# Substitutions in a nanobody against an SRPBCC family protein

The target was an SRPBCC family protein from Undibacterium, with the sequence: MSSTEKAMQRQLIEAETNYVLKAPCSRVFAYLSNPANDKIWQGSCVDAQLHAPQPAAGAEYSIKFSFLGRKMDFRARILEVQPESSYAFEVLDGPFYYKGQYRFEADGQHTRIHWHFAAEPGKFFGILPASILRKVLVSQIEKDFITLDRLLAA

The starting nanobody (VHH), numbered sequentially along its chain, was: DVQLVESGGGLVQPGGSLRLSCAASGRTFSLYPMGWFRQAPGKEREFVVAINWLGTTYDAVSLEGRFTISRDNAKNTVYLQINSLRPEDTAVYYCASSSSLRDRDVKDADEYDYWGQGTLVTVSS

Here is the predicted structure of the unmutated complex.
């Protein structure tokens, strides 16, 4: 099996995008860095429960997604909470590994977010090419940022 | 194709400093661990330093903090700053990257899939 064939069998997805939210950085960070809120603003998130008194590095949470017709249950951990600057997370247990980071930058009364995400779903989504999975993932998170923007404007 | 290219090696006097660069191409490495290893004449390749995707660094205790790794994700480049150079630091220095997203065994050369050609650092005696 060639190196290219081995890489496709592991099926690695890397995705990133930028978005500008019309709320102040402190508000955006406080809401987004609490994973229990993911079920409110992320369309693919069915449930999320924080297993700690507050979001902090080392805190664990349960999160459930429904994406491309597949239901997924994960246990995850917050890796980094740098106020108004960075929030990072990774899977501890679930059908596949992922990790991600949001970086925050104040832009006056607005907030610039850089989202960076990677997953190793393997064959979990069947034969769908990694490029298709990436595009769908980016499209979904961009829709989620629109939802978040509306939620924080109220 | 993934490629790692080291540069910045050369001849230096004891007590001097050097900064090595490792330019990565063929993919973005911002979510992967990157490491520096070295091989002195007649010795096995040894771990020097590594950096994970969040900027956490790992170094060989025996090197006493003289070696500092950093990364510039916008340039897809990793740096090795070497201070207080000693003759025993004479070696070929290799940049390495893992294809695994997890930061497991970053000190183990076997966990790295991509390697540069190396750059020679010679510290005069």
């Amino acid at each position: 099996m060639s190196s290219t064939e081995k890489a496709m069998q592991r099926q690695l997805i890397e995705a990133e995008t930028n978005y500008v939210l019309k709320a102040p950085c402190s508000r955006v960070f406080a809401y987004l860095s609490n994973p229990a809120n993911d079920k409110i603003w992320q369309g693919s998130c069915v449930d999320a429960q924080l297993h700690a008194p507050q979001p902090a590095a080392g805190a664990e949470y349960s999160i459930k997604f429904s994406f491309l017709g597949r239901k997924m249950d994960f246990r995850a951990r917050i890796l980094e909470v740098q106020p108004e600057s960075s929030y990072a997370f990774e899977v501890l247990d679930g059908p596949f590994y992922y990790k991600g980071q949001y970086r925050f930058e104040a832009d006056g009364q607005h907030t610039r977010i850089h989202w960076h995400f990677a997953a190793e779903p393997g064959k979990f989504f069947g034969i769908l090419p990694a490029s298709i999975l990436r595009k769908v993932l980016v499209s979904q998170i961009e829709k989620d940022f629109i939802t978040l923007d509306r939620l924080l404007a109220a | 194709d993934v490629q790692l290219v080291e540069s910045g090696g050369g001849l230096v006097q004891p007590g001097g400093s050097l900064r090595l660069s490792c330019a990565a191409s063929g993919r973005t490495f911002s979510l992967y661990p990157m490491g520096w290893f070295r091989q002195a004449p007649g010795k096995e390749r040894e771990f020097v330093v590594a950096i994970n995707w969040l900027g956490t660094t790992y170094d060989a205790v025996s090197l006493e903090g003289r070696f500092t790794i950093s990364r510039d994700n916008a340039k897809n480049t990793v740096y090795l700053q070497i201070n207080s150079l000693r003759p025993e630091d004479t070696a070929v220095y290799y940049c390495a990257s893992s294809s695994s997203l997890r930061d497991r065994d970053v000190k183990d050369a076997d966990e790295y899939d991509y390697w540069g050609q190396g750059t020679l650092v010679t510290v005069s005696s």

All structures and binding effects described here, however plausible, were computed rather than measured.

Trial 1. The starting design received L31→T/L101→F. In CDR1, L31 had rested against target K99, H116 and A118, while L101 in CDR3 lay among target L12, Y97, K99, A118, A119 and E120. Both had backbone hydrogen bonds to target K99. The pair was predicted to impair binding severely and was dropped. The model could no longer place the nanobody reliably, so the loss could not be traced to either substitution.

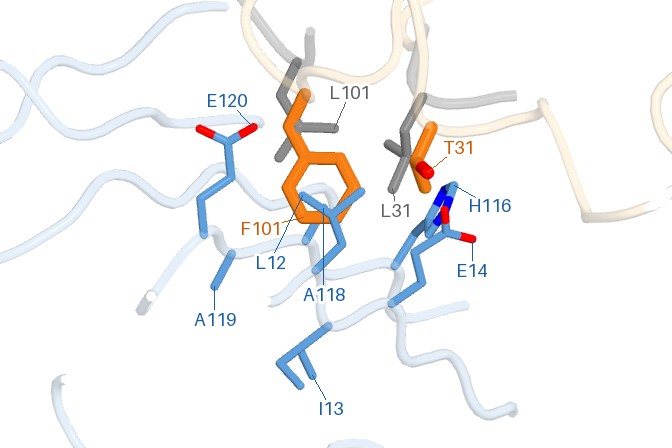
L31→T/L101→F, with old side chains in gray, new ones in orange, and target residues including L12, H116 and A118 in blue. Each close-up shows one of several predicted models, with close polar atoms joined by dashes; the discussion ignores those that don't recur across predictions.

Trial 2. L31→Y alone replaced the CDR1 leucine that lay against target K99, H116 and A118. This was predicted to be beneficial, and the variant became the current lead. Tyrosine kept the backbone bond to target K99, packed against target E14, H116, F117 and A118, and hydrogen-bonded to the backbone of target A15. Binder W53 also reached target H116. A flat ring with a polar tip probably covered these strands better than leucine could.

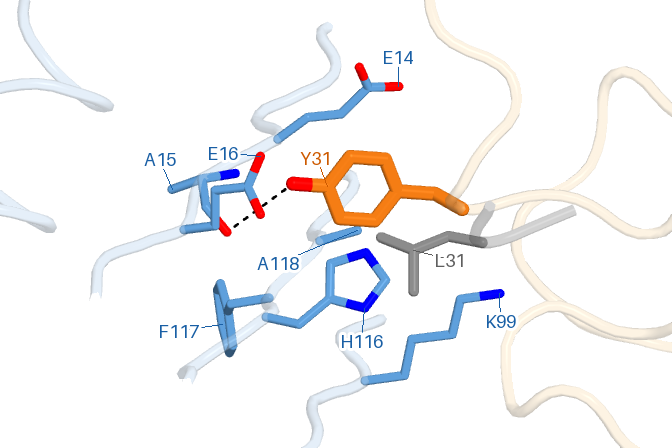
L31→Y beside target E14, A15, K99, H116, F117 and A118.

Trial 3. Y32→W changed the next CDR1 residue, which had hydrogen-bonded to target E14. The variant was predicted to bind much worse and was set aside. Tryptophan lay against target L12 without the E14 bond, and binder Y31 lost its contacts with target A15 and F117. The larger ring may have unsettled its neighbor as well as giving up a polar interaction.

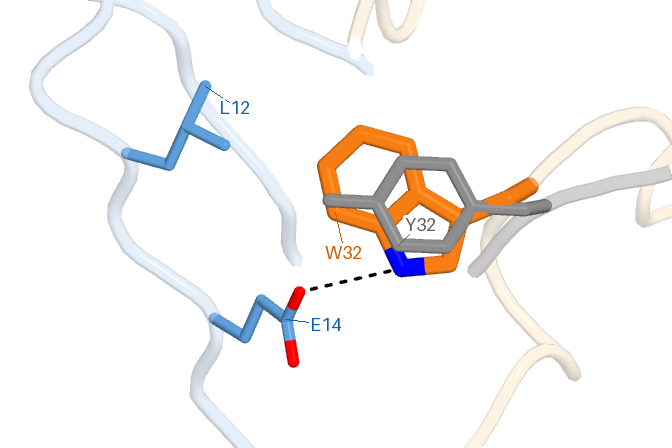
Y32→W with target L12 and E14.

Trial 4. L54→F altered a CDR2 leucine that touched target L79, A88 and Q101. By the model, this design was far less likely to bind, and leucine stayed. No dependable bound arrangement emerged. Both side chains are hydrophobic, so the difficulty may have been fitting a larger, rigid ring against this patch of strand residues.

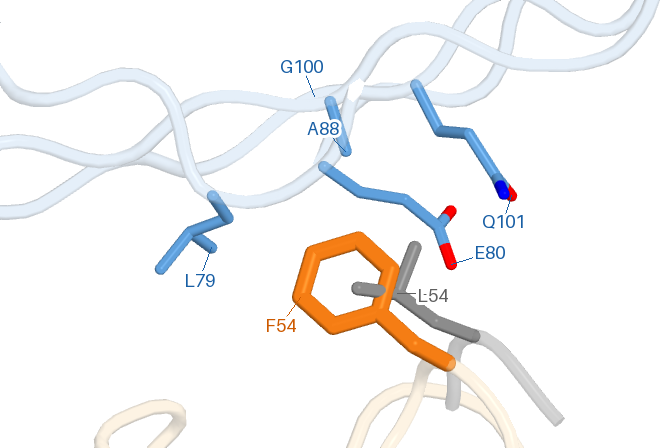
L54→F near target L79, A88 and Q101.

Trial 5. L101→E replaced the CDR3 leucine that contacted target Y97, K99, A118, A119 and E120. The substitution was computed to be strongly unfavorable and was not kept. The nanobody's position on the target became uncertain. Although target K99 offered a positive charge, a carboxylate here would presumably have had to shed water against largely nonpolar surfaces, close to the acidic target E120.

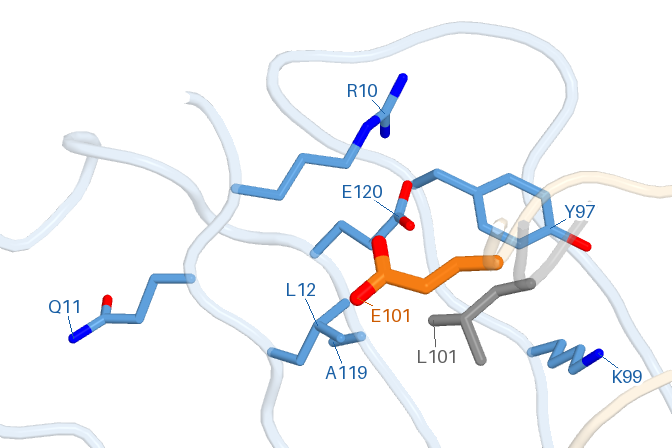
L101→E, overlaid on the earlier design's pose, with target L12, Y97, K99 and E120.

Trial 6. L101→G exchanged the same leucine, which had a backbone bond to target K99 and sat between target Y97 and the A118 to E120 segment. Binding was predicted to be greatly impaired, leaving the current lead unchanged. The model found no convincing complex. Glycine can still form backbone bonds, which suggested that the site also depended on a side chain to fill it.

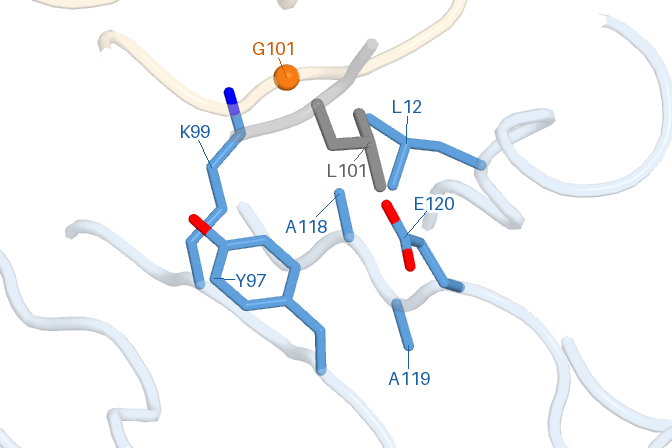
L101→G among target L12, Y97, K99, A118, A119 and E120.

Trial 7. W53→N changed the CDR2 tryptophan that lay across target K99, G100, Q101 and H116. It was predicted to be highly deleterious and was discarded. The new contacts could not be assigned with confidence. Because target G100 has no side chain, it probably left an open stretch of strand that a broad indole could cover and a small amide could not.

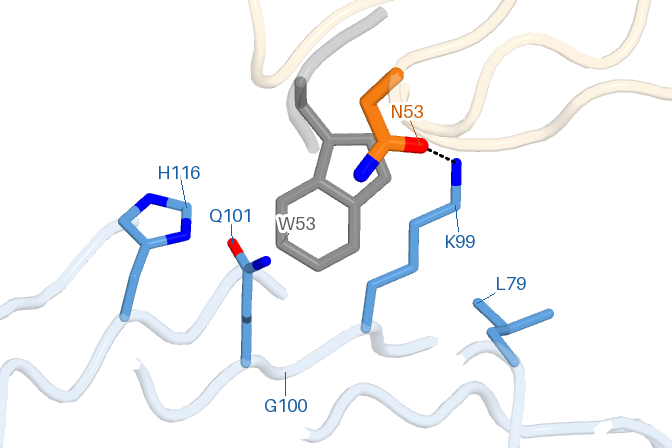
W53→N with target L79, K99, G100, Q101 and H116.

Trial 8. L54→M replaced the leucine next to target L79, A88 and Q101. The variant was predicted to bind worse and was not retained. Methionine kept those contacts and added a backbone hydrogen bond to target R103. However, binder W53 lost target H116, and binder D103 came close to the similarly charged target E90. A shift in the nanobody's seating may have cost more than the new bond supplied.

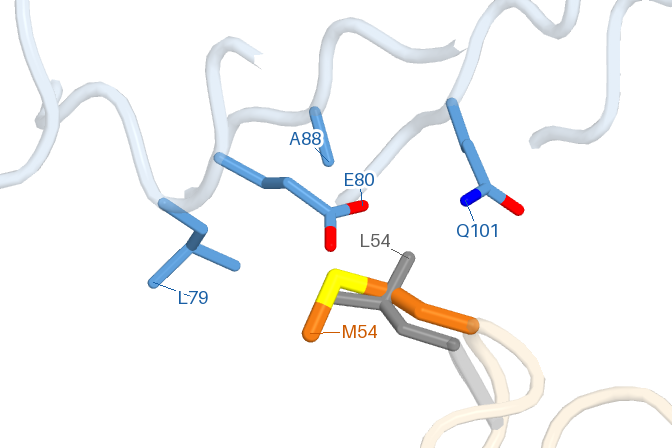
L54→M beside target L79, E80, A88 and Q101.

Trial 9. S99→Y altered a CDR3 serine that had no consistent contact with the target. The substitution was predicted to be neutral, and the current lead stood. Tyrosine only grazed target E5 and Q9. Its ring probably remained mostly in solvent, where it neither obstructed the interface nor added much to it.

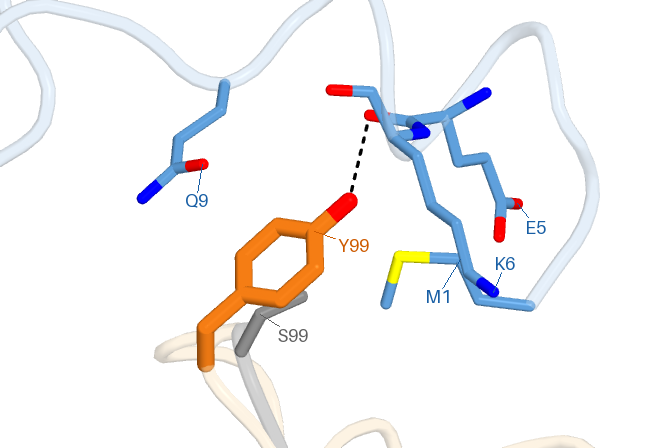
S99→Y with target M1, E5, K6 and Q9.

Trial 10. S99→G/L101→I changed that serine together with the leucine that touched target Y97, K99 and A118 to E120. The pair was predicted to improve binding and gave the new current lead. G99 merely brushed target R10 and E120. I101 kept leucine's contacts, reached target L12 and added a backbone bond to target E120. In CDR1, Y32 also met target L12, while Y31 gained packing against target K99, traded packing for a hydrogen bond at target H116, and lost target A15 and F117. A more flexible loop may have helped seat the β-branched isoleucine, but neither substitution could be credited alone.

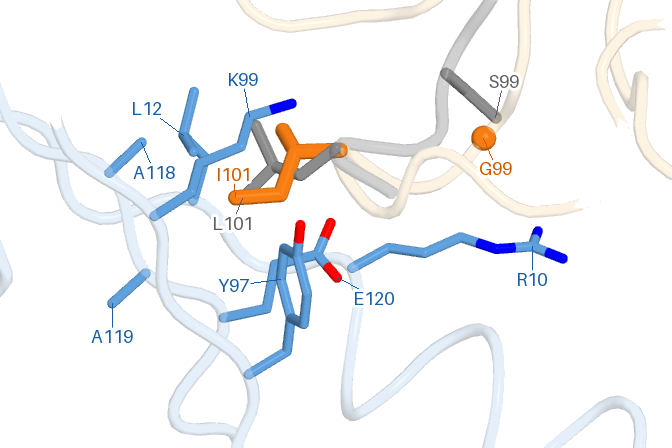
S99→G/L101→I among target R10, L12, Y97, K99 and E120.

Trial 11. Y32→V/G99→N replaced the tyrosine resting on target L12 and the glycine at the fringe of target R10 and E120. The combination was computed to be unfavorable and was dropped. V32 made no lasting target contact, and N99 only skimmed target K6, R10 and E120. Lost packing in CDR1, reduced backbone freedom in CDR3, or both could have been responsible.

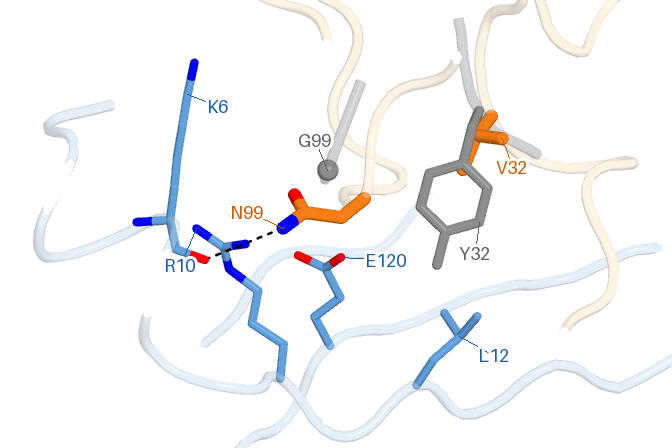
Y32→V/G99→N with target K6, R10, L12 and E120.

Trial 12. P33→A changed a CDR1 proline that had no regular partner on the target. The variant was more likely to bind, by the model, and became the current lead. Alanine likewise stayed clear of the target, but binder Y31 regained packing against target F117. The effect was presumably indirect: removing the proline ring may have let CDR1 settle more closely onto the strand.

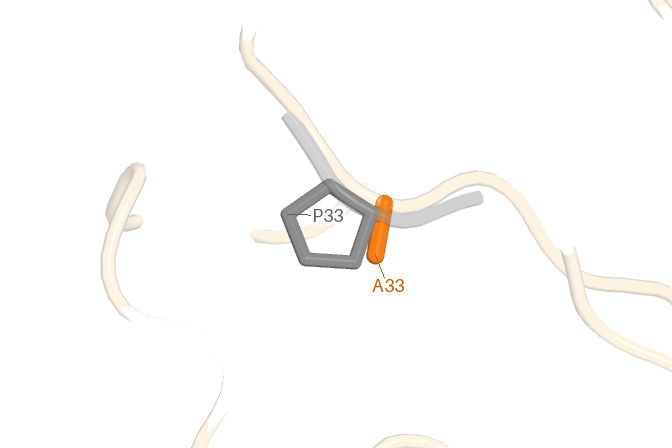
P33→A, with no target residue near enough to be drawn.

Trial 13. Y31→G replaced the tyrosine that lay against target E14, K99, F117 and A118 and hydrogen-bonded to the F117 backbone. This was predicted to be strongly deleterious, so tyrosine remained. Glycine made only backbone bonds, to target E14 and K99. Binder S30 also bonded to target E14 and binder L54 reached target Q101, while binder W53 lost target L79. These additions apparently could not make up for the surface that the ring had buried.

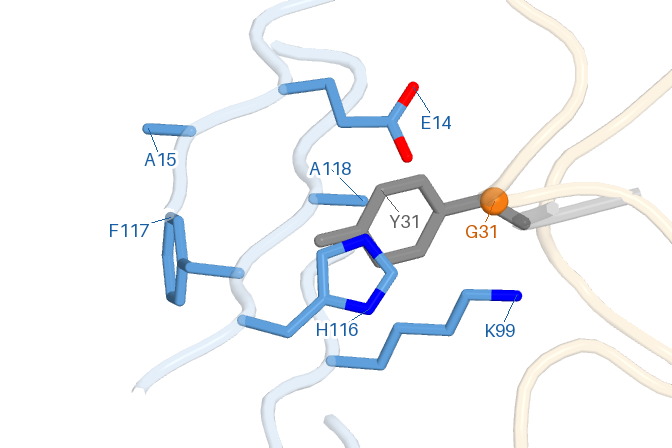
Y31→G beside target E14, K99, H116, F117 and A118.

Trial 14. G99→T altered the glycine that lightly touched target R10 and E120. The design was predicted to bind worse, and glycine was kept. Threonine found no stable contact, and binder S100 and I101 lost their hydrogen bonds to target E120. Farther away, binder Y31 lost packing against target K99 but bonded to target A15, binder Y32 bonded to target E14, and binder L54 met target Q101. Glycine probably permitted a loop shape that brought the following residues onto target E120.

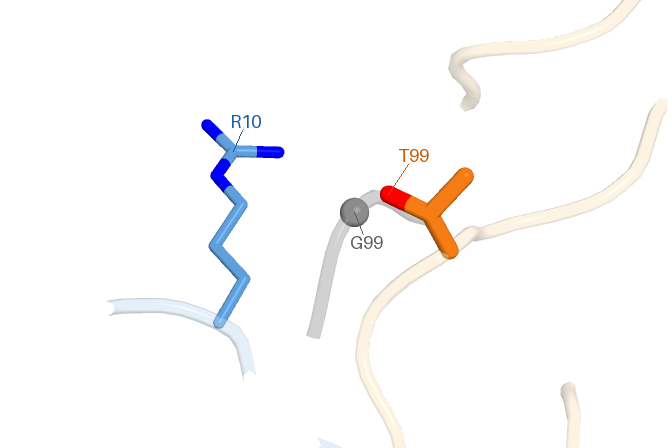
G99→T with target R10.

Trial 15. D103→V replaced a CDR3 aspartate in marginal contact with target K99. The substitution was computed to be favorable and entered the current lead. Valine had no persistent target contact, but binder R102 gained a hydrogen bond to the backbone of target L92. The change may have repositioned that arginine, or removed a negative charge poorly suited to the neighborhood of target E90.

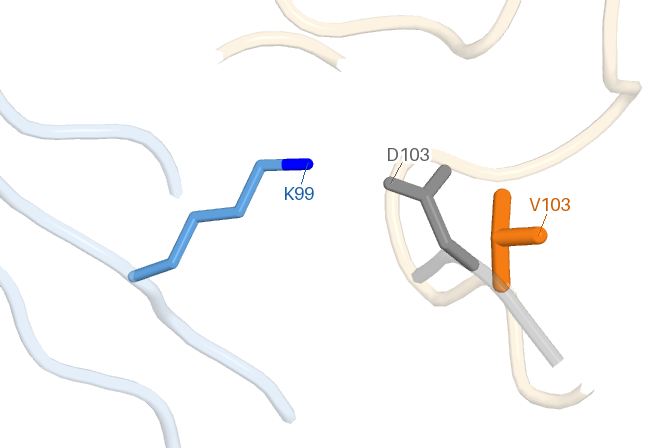
D103→V with target K99.

Trial 16. S100→Y changed the CDR3 serine that leaned on target R10 and hydrogen-bonded to target E120. It was predicted to impair binding greatly and was not carried forward. Tyrosine packed against target Q9, R10 and E120, and binder D113 gained packing against target R10, but the serine's hydrogen bond was gone. A short hydroxyl side chain seemed to suit this charged spot better than a ring with wider contact.

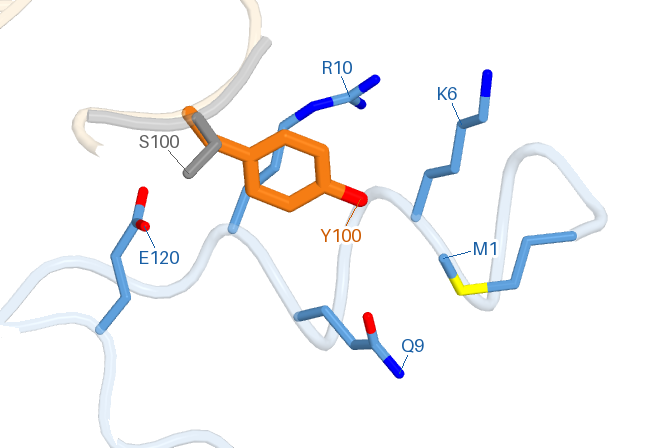
S100→Y near target Q9, R10 and E120.

Trial 17. I101→K replaced the isoleucine lodged among target L12, Y97, K99 and A118 to E120. By the model, the variant was much less likely to bind, and isoleucine stayed. No trustworthy binding geometry was obtained. Lysine would have brought a positive charge near target R10 and K99, but the similar result with glutamate suggested that the site disfavored charge of either sign.

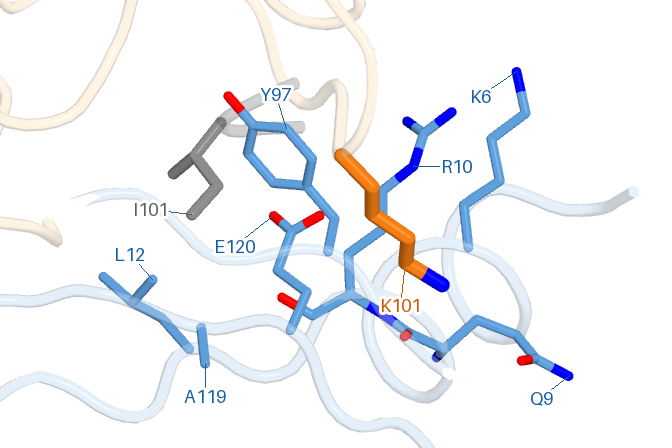
I101→K, overlaid on the earlier design's pose, with target R10, L12, Y97 and E120.

Trial 18. W53→L exchanged the tryptophan spanning target L79, K99, G100, Q101 and H116. The variant was predicted to bind far worse and was rejected. The model could not settle on a placement for it. Taken with the asparagine result, this implied that the position needed the breadth and flatness of the indole, and that hydrophobicity alone was insufficient.

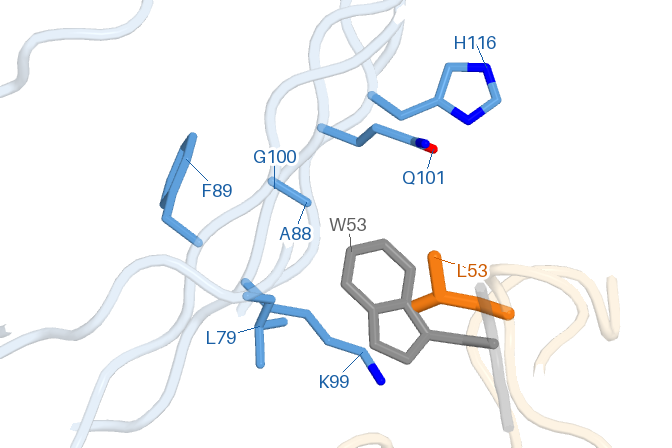
W53→L among target L79, K99, G100, Q101 and H116.

The best design overall came from trial 15 and carried L31→Y/P33→A/S99→G/L101→I/D103→V. It was predicted to bind far better than the starting nanobody, with a confidently modelled interface. Its sequence was: DVQLVESGGGLVQPGGSLRLSCAASGRTFSYYAMGWFRQAPGKEREFVVAINWLGTTYDAVSLEGRFTISRDNAKNTVYLQINSLRPEDTAVYYCASSGSIRVRDVKDADEYDYWGQGTLVTVSS

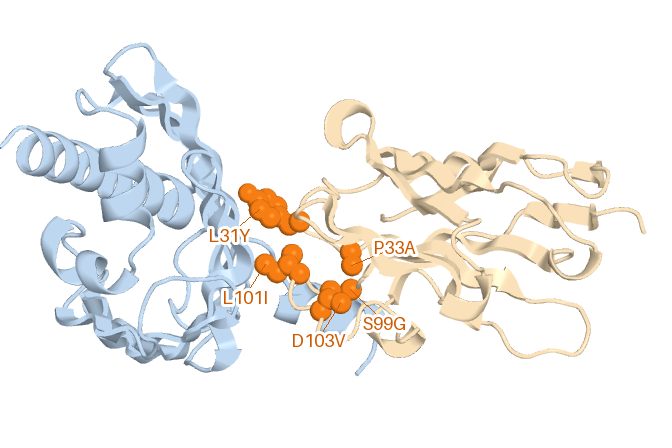
The whole final complex, with the target in pale blue, the binder in pale orange, and side chains that differ from the start as orange spheres.

The predictions favored a binder that covered the target's strands and adjoining loops with aromatic and aliphatic side chains, chiefly at binder positions 31, 53, 54 and 101. Position 31 did best with tyrosine, which could both pack and hydrogen-bond along target H116 to A118. Position 53 called for tryptophan over target G100, and position 54 for leucine against target L79 and A88. Position 101 suited a branched aliphatic residue among target L12, Y97 and A118, with its backbone bonded to target K99.

Around this core, the favored design placed binder Y32 on target L12, a small hydrogen-bonding S100 at target E120, and binder R102 against target L92 and Y97. Binder D113 formed a salt bridge with target R10, though neither it nor R102 was varied. Alanine at binder position 33, glycine at 99 and valine at 103 were preferred despite little direct contact, probably through their effects on neighboring residues. The predictions argued against charge or glycine at 101, smaller residues at 53, glycine at 31, threonine at 99, methionine or phenylalanine at 54, and added aromatic bulk at 32 or 100.